The target was the bacterial ribonuclease VapC, or possibly one domain of it. Its binding site was a mostly helical surface, with exposed tryptophans and prolines bordered by charged and polar residues.

Target sequence: MKGWLLDTNVISELRKKNCHPAVKAWADRQSPTSFYLSTITMAEIRFGIEKAEDEAFRQELNQWLDQVLRPWFGDRLLGVDEDVILQWRWLVEKGRKQNYTFSQPDLFIAAIAVVHDLCVVTRNVGDFEKSGVPVFNPFLFAQ

Starting design, a 93-residue minibinder: RELTPEEVLARSTRAVDEMLALLREALARATDPDHPVVVEARRAVKMLERIQNNLRTRGVEPGIAKYMQRFMELQFGGPLGRFAEEVRAYLAQ

The predicted pose of the binder on its target:
Amino acid sequence: MKGWLLDTNVISELRKKNCHPAVKAWADRQSPTSFYLSTITMAEIRFGIEKAEDEAFRQELNQWLDQVLRPWFGDRLLGVDEDVILQWRWLVEKGRKQNYTFSQPDLFIAAIAVVHDLCVVTRNVGDFEKSGVPVFNPFLFAQ
Amino acid sequence: RELTPEEVLARSTRAVDEMLALLREALARATDPDHPVVVEARRAVKMLERIQNNLRTRGVEPGIAKYMQRFMELQFGGPLGRFAEEVRAYLAQ
Repeated sequence: MKGWLLDTNVISELRKKNCHPAVKAWADRQSPTSFYLSTITMAEIRFGIEKAEDEAFRQELNQWLDQVLRPWFGDRLLGVDEDVILQWRWLVEKGRKQNYTFSQPDLFIAAIAVVHDLCVVTRNVGDFEKSGVPVFNPFLFAQ
Repeated sequence: RELTPEEVLARSTRAVDEMLALLREALARATDPDHPVVVEARRAVKMLERIQNNLRTRGVEPGIAKYMQRFMELQFGGPLGRFAEEVRAYLAQ
């Protein structure tokens, strides 16, 4: 396993001053370069910012995204290329055979994780279980 | 306590510069390029150079000072701080 692909809820939690103790304890144990982010998650963050009503808050979060988040991840910000799309298509087929419908953003995140040998890190493990991708909930991390 | 943007910039730049110096020393003294500490140090230098460049060229805007402070405290008080200890132990051999 190459590293950890962080979901929106985990990134949002790690940003907080009063970060959940289990999440912080888990994150503190990991290699500093083992965290990855998908462009799917990045787009979800940007969309959430654009919908916020408070203009000053939007500006603050856009600055954080561009000046802190993007430089930190660099080439560990993973996009959707042909290999990821092929993997996504196989996961669509897997869901069809199990009579289960994944959310499409989650399915692209799972596909990225498979292609790059990553574990998905999320509070919502159930959203990923039928994909067969490794998944971990840091909110339940036992210290 | 919440630091001013100027204090955050100064502290962040110092922390990043000191970590880079440590990591570069480890890379300069390495004899085995596949040693786990060396592999991780090479990746961390790449990451920290991006942060250093961003701090130098954009500074710390007032609107992001608290987020930058929080982020740096998390990293240097956690995974980067722990890795710095590993690198120092590697160098002490």

All structures and binding outcomes described here were predicted by computer, and none was measured. The binder met the target through its second and third helices. Each mutant was made from the template, meaning the best design so far. Residues belong to the binder unless marked as the target's.

I51V with R82D reduced predicted binding. In helix 2, I51 had rested against target P71 and W72, whereas the shorter valine reached only the tryptophan. In helix 3, aspartate gave up the hydrogen bond from R82 to the backbone of target D28 and put one acid near another. Either loss could have mattered.

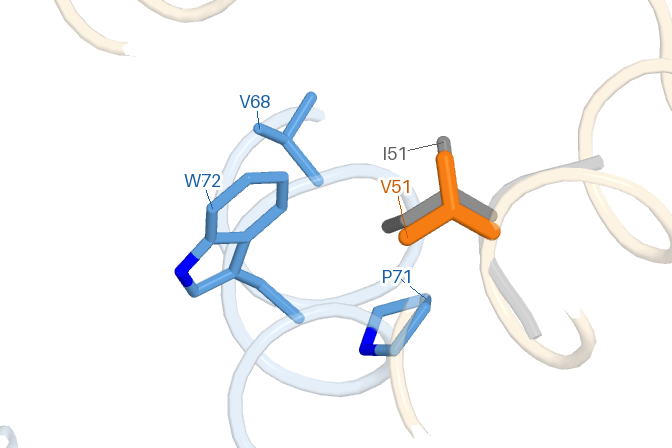
I51V near target V68, P71 and W72, with the old side chain in gray, the new one in orange and target residues in blue. Here and below, any dashes link polar atoms that lie close in one sampled model; the discussion ignores those that don't recur across predictions.

The mutant carrying R43L and I64D was expected to be a much weaker binder. L43 still touched target T33. I64 in helix 3 had covered target Q63, W64 and Q67, while aspartate packed against only the first, adding a hydrogen bond to the backbone of target W64. Partly burying a charge probably cost more than that bond returned.

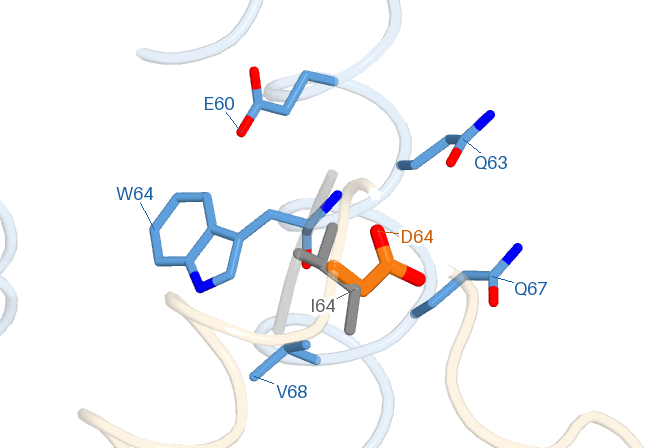
I64D beside target Q63, W64 and Q67.

M47L and N54V together improved predicted binding. Leucine kept the contact with target W72 but let go of target T33. Further along helix 2, valine traded a hydrogen bond to the backbone of target Q67 for packing against target Q67 and P71, which suggested that this patch suited a nonpolar partner. Both mutations entered the template.

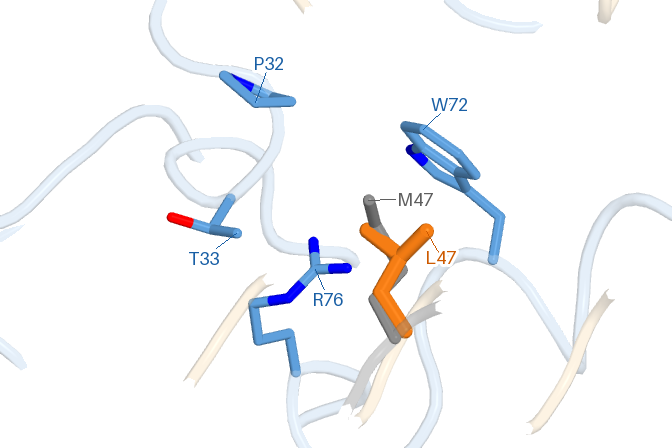
M47L among target P32, T33, W72 and R76.

With V54D and K66H, predicted binding fell sharply. Aspartate lost nearly all of the valine's packing and only grazed target P71. In helix 3, histidine, which is shorter than lysine and mostly uncharged, failed to keep the salt bridge to target E60.

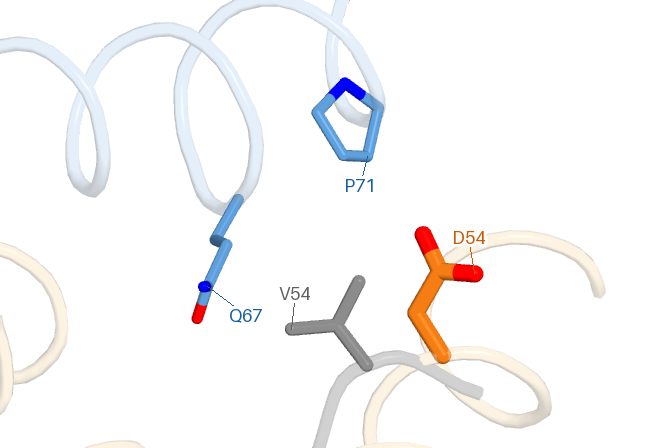
V54D next to target Q67 and P71.

Combining K46R, I64A and F71W gave what was expected to be a stronger binder. Arginine preserved the salt bridge to target D75, and W71 added target L14 to the phenylalanine's contacts with target V68 and W72. Alanine still met target Q63 and Q67, while the backbone of loop residues G59 and E61 gained hydrogen bonds to target Q67. The smaller residue at 64 may have let that loop settle closer. All three mutations were carried forward.

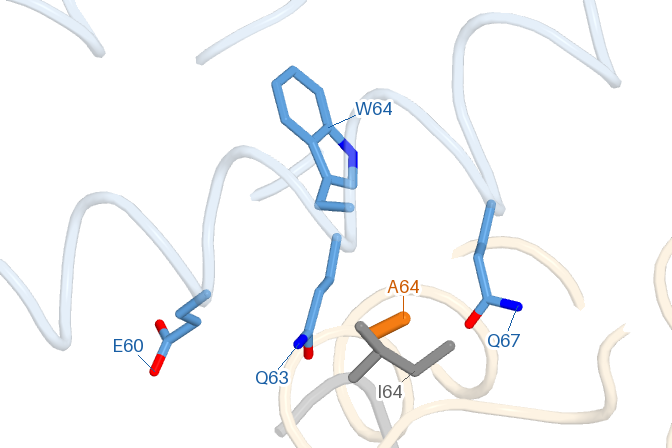
I64A with target E60, Q63, W64 and Q67.

V60S plus P79A greatly reduced predicted binding. Loop residue V60 had only brushed target Q67, and serine made no lasting contact, but the neighbouring backbone bonds to that glutamine disappeared. In helix 3, alanine kept the proline's contact with target P32 and lost target D28. The valine may have helped by shaping the loop.

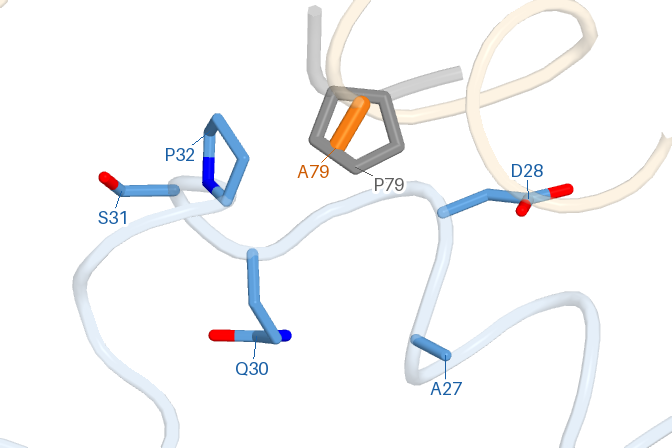
P79A near target D28 and P32.

The R43G, E61D, Y67T mutant was expected to bind more weakly. Glycine left target T33 almost untouched, while D61 retained most of the loop's contacts. Y67 in helix 3 had spanned target R15, E60, L61 and W64, but threonine lost target E60 and L61, and the adjacent K66 salt bridge went too. Removing the ring was a plausible cause, as was placing a flexible glycine in helix 2.

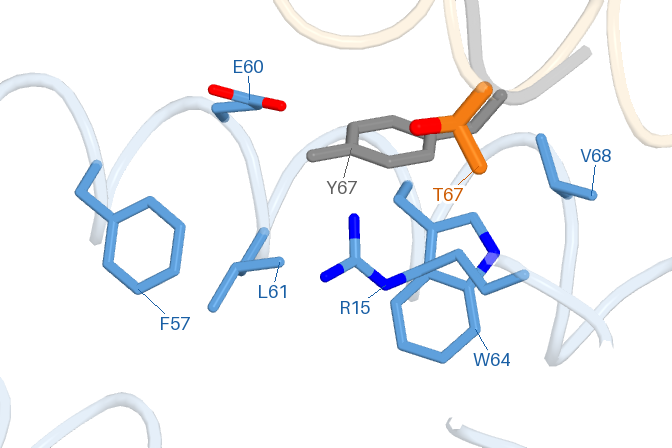
Y67T facing target R15, E60, L61 and W64.

After A64Q and R82K, predicted binding was far lower. Glutamine made new hydrogen bonds to target E60, Q63 and W64, yet E61 lost its packing against target Q63 and its backbone bond to target Q67, perhaps through crowding. Lysine did not reproduce the arginine's bond to the backbone of target D28, and the R46 salt bridge also broke.

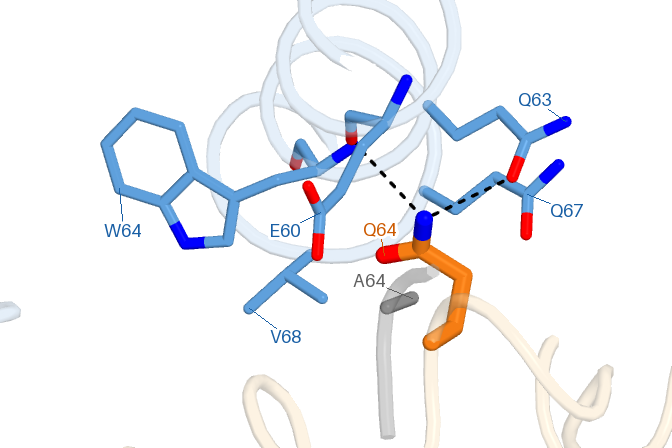
A64Q alongside target E60, Q63, W64 and Q67.

P79M and L80F left predicted binding essentially unchanged, so neither was kept. Methionine extended beyond target D28 and P32 to target A27, Q30 and F35, and phenylalanine matched the leucine's contacts with target P32 and W72. Extra nonpolar bulk seemed to be tolerated here without being rewarded.

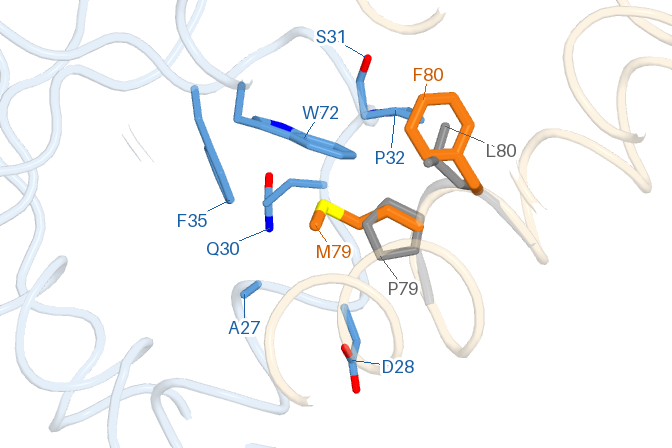
P79M and L80F with target A27, D28, P32, F35 and W72.

For E40D, I51V and G59M, the prediction was a weaker binder. E40 in helix 2 had hydrogen-bonded to target S31 and T33, which aspartate, one carbon shorter, no longer held. V51 again missed target W72, while M59 preserved the loop's backbone bond to target Q67. The two shortened side chains were the likelier causes.

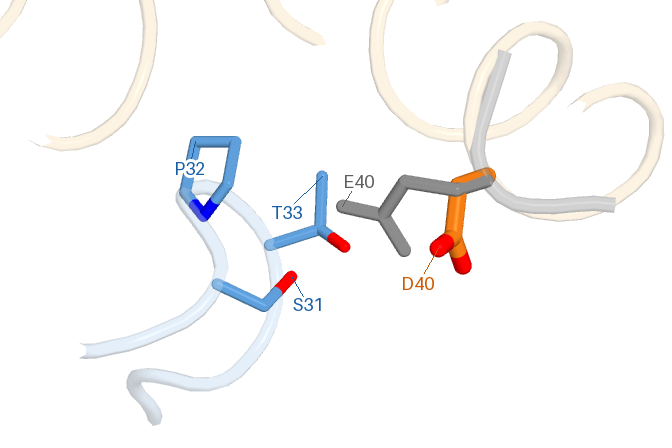
E40D opposite target S31, P32 and T33.

L47V with Y67F made little difference to predicted binding, and the template stood. Valine still reached target W72. Phenylalanine lost the hydrogen bond to target E60 but kept all of the tyrosine's packing, suggesting that the ring mattered more than its hydroxyl.

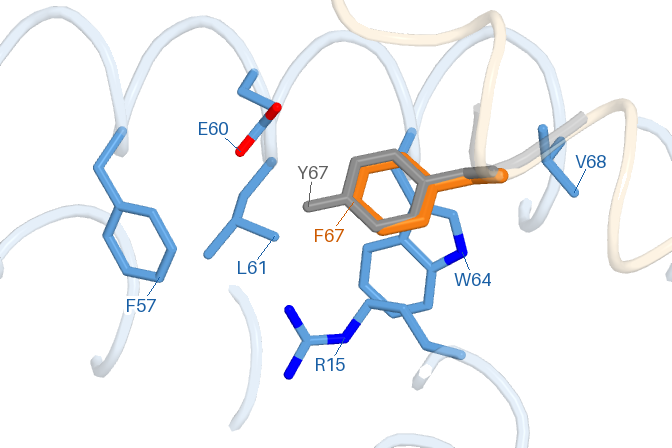
Y67F among target R15, E60, L61 and W64.

Introducing A44V and L74R improved predicted binding, and this mutant became the template. Position 44 scarcely met target T33 before or after. In helix 3, L74 had leaned on target K24, whereas arginine hydrogen-bonded to the backbone of target L14, K16 and K17. Carbonyls exposed where a helix turns into a loop are good partners for arginine, so this probably drove the gain, even though I51 and Q75 lost contact with target W72.

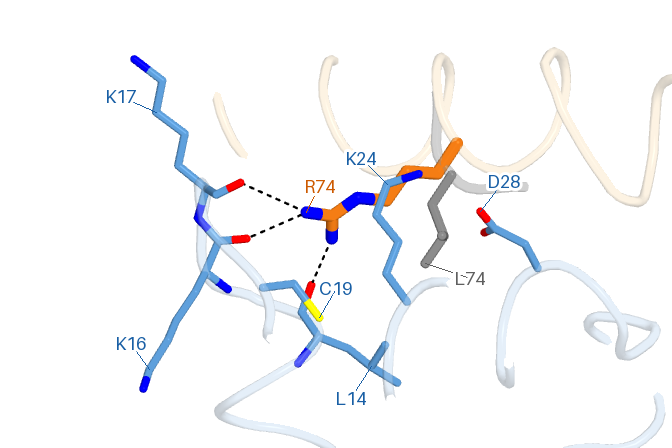
L74R near target L14, K16, K17 and K24.

With N53D, E61S and R70Y, predicted binding stayed about level, and none was adopted. Position 53 remained off the interface, and serine kept the loop's backbone bond from position 61 to target Q67. In helix 3, tyrosine lay against target K16 and K17 as R70 had, but without the bond to the backbone of target R15.

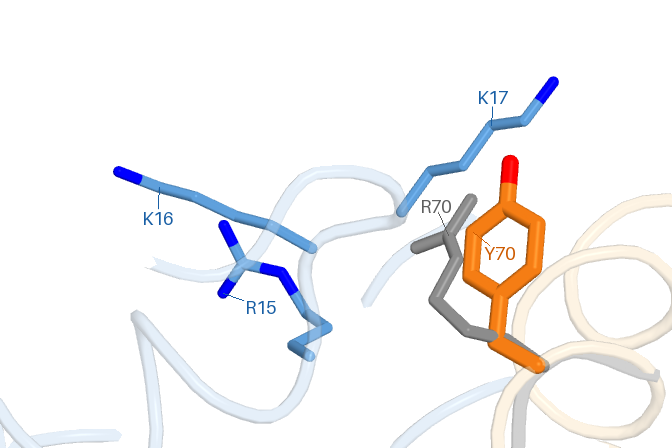
R70Y beside target R15, K16 and K17.

The L47M, E61P, W71F mutant was expected to bind about as well as the template, which was retained. Methionine regained target T33, and proline, lacking an amide hydrogen, kept the loop's packing but lost a backbone bond to target Q67. Phenylalanine covered target V68 and W72 just as tryptophan did. These reversions at 47 and 71 hinted that the earlier gains owed more to the accompanying mutations.

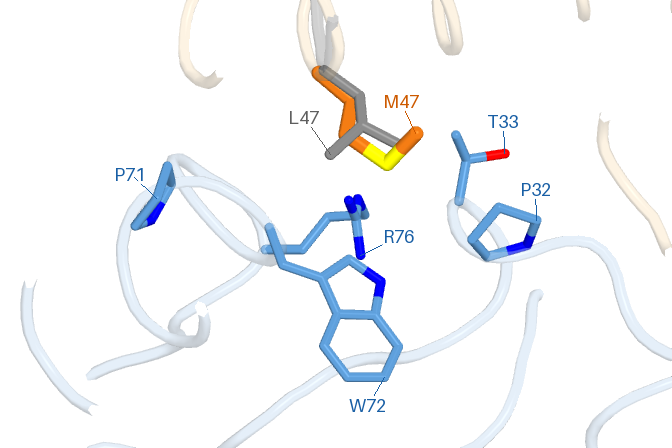
L47M with target P32, T33 and W72.

R58F and K66N reduced predicted binding severely. R58, at the end of helix 2, had only skimmed target D66 and Q67, while K66 had paired with target E60. The mutant could not be placed reliably on the target, so no new contacts explained the result, although neutral asparagine could not have supplied that salt bridge.

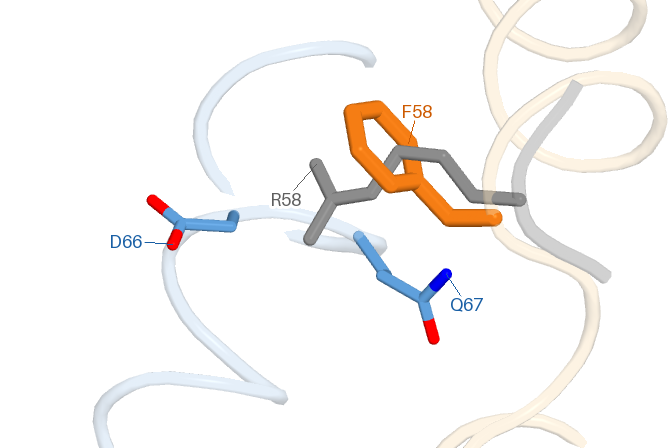
R58F laid onto the template's pose, near target D66 and Q67.

Y67M paired with M68W was expected to yield a weaker binder. Methionine still touched target R15, E60 and W64, without the tyrosine's hydrogen bond. Tryptophan kept the contacts of M68 with target Q67 and V68 and hydrogen-bonded to the glutamine, but V54, E61 and R74 lost some of their contacts. The missing ring at 67 or crowding at 68 may have been responsible.

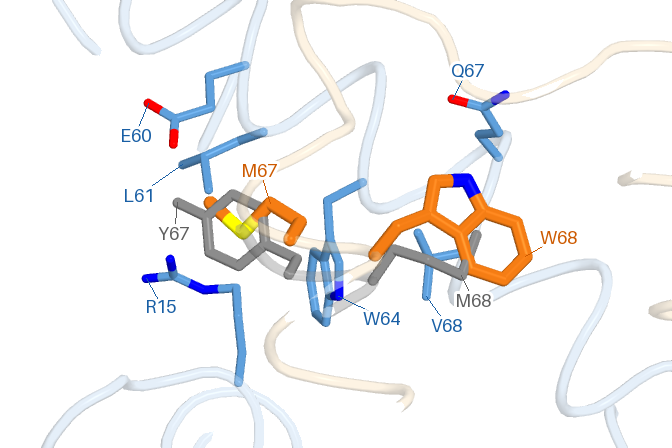
Y67M and M68W against target R15, E60, W64, Q67 and V68.

R58Q with R70Y produced no clear change in predicted binding and was set aside. Glutamine gained a hydrogen bond to target Q67, while tyrosine again kept target K16 and K17 and gave up the bond to target R15. Position 70 appeared to accept either side chain.

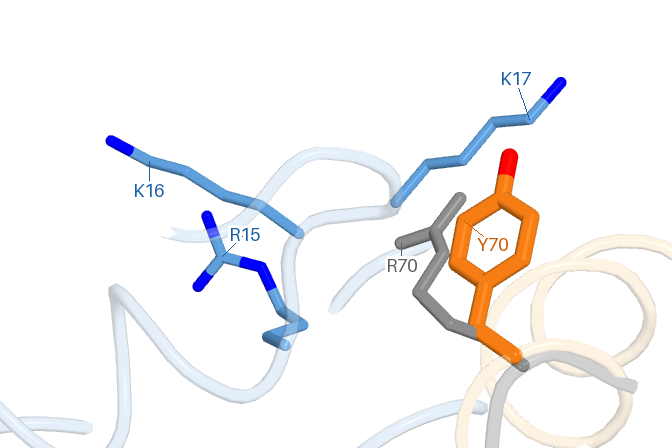
R70Y and the neighbouring target R15, K16 and K17.

E40Y, R43E and R50Y, all in helix 2, left predicted binding much as it was and were not taken up. Y40 kept a hydrogen bond to target S31, and E43 supplied one to target T33, possibly replacing the one from E40. Y50 still packed against target P71 and G74. It lost the arginine's bonds to the target backbone but also removed a positive charge near target R76, and these effects may have cancelled.

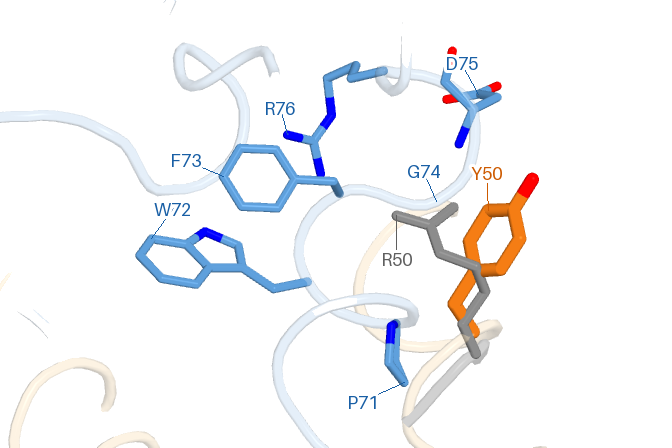
R50Y near target P71, W72, G74 and R76.

The E61Y, L80Q mutant was expected to be a far weaker binder. Tyrosine preserved the loop's contacts with target Q63 and Q67. Glutamine, however, lost the leucine's hold on target P32, and P79 lost that contact as well. A polar residue at 80 probably undid this small hydrophobic patch.

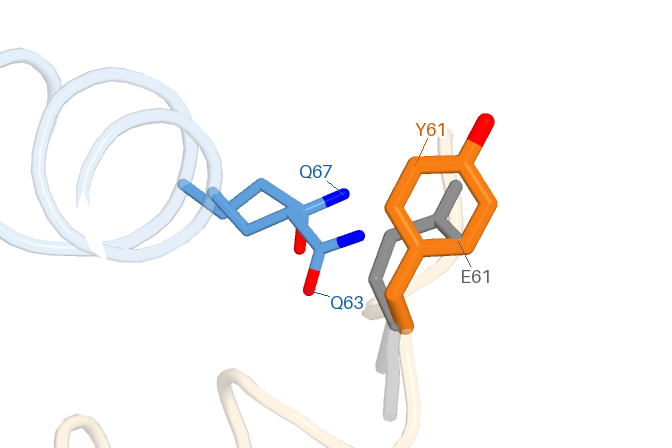
E61Y next to target Q63 and Q67.

The best design overall carried A44V, K46R, M47L, N54V, I64A, F71W and L74R. Its interface was modelled with confidence, and its predicted binding was greatly improved over the start.

Final sequence: RELTPEEVLARSTRAVDEMLALLREALARATDPDHPVVVEARRVVRLLERIQNVLRTRGVEPGAAKYMQRWMERQFGGPLGRFAEEVRAYLAQ

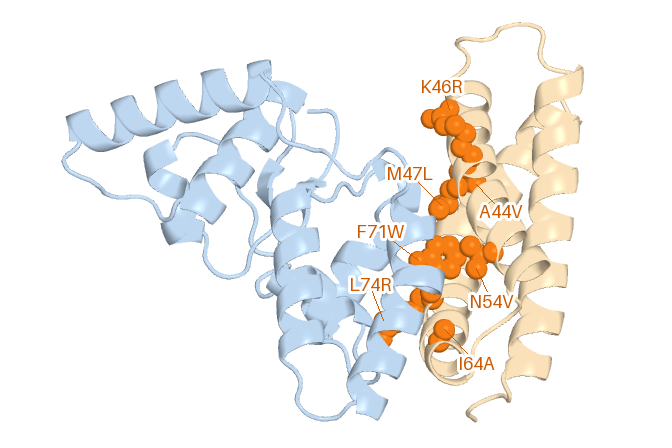
The whole final complex, with the target in pale blue, the binder in pale orange and side chains that differ from the start as orange spheres.

Because mutations always came in groups, preferences at single positions remained inferences. The predictions favored a nonpolar centre: an aliphatic residue or methionine at 47 against target W72, valine at 54 against target Q67 and P71, and aromatic rings at 67 and 71 over target W64 and W72. They also favored alanine at 64, with the nearby loop close to target Q63 and Q67, and nonpolar side chains larger than alanine at 79 and 80 around target P32.

At the rim, the predictions favored lysine at 66 for target E60, a basic residue at 46 for target D75, arginines at 74 and 82 for the target's backbone, and a side chain at 40 long enough to hydrogen-bond to target S31. The changes to avoid, judging by reduced predicted binding, were charged or polar residues at 54, 64 and 80, loss of the ring at 67 or the charge at 66, and shorter side chains at 40, 51 and 82.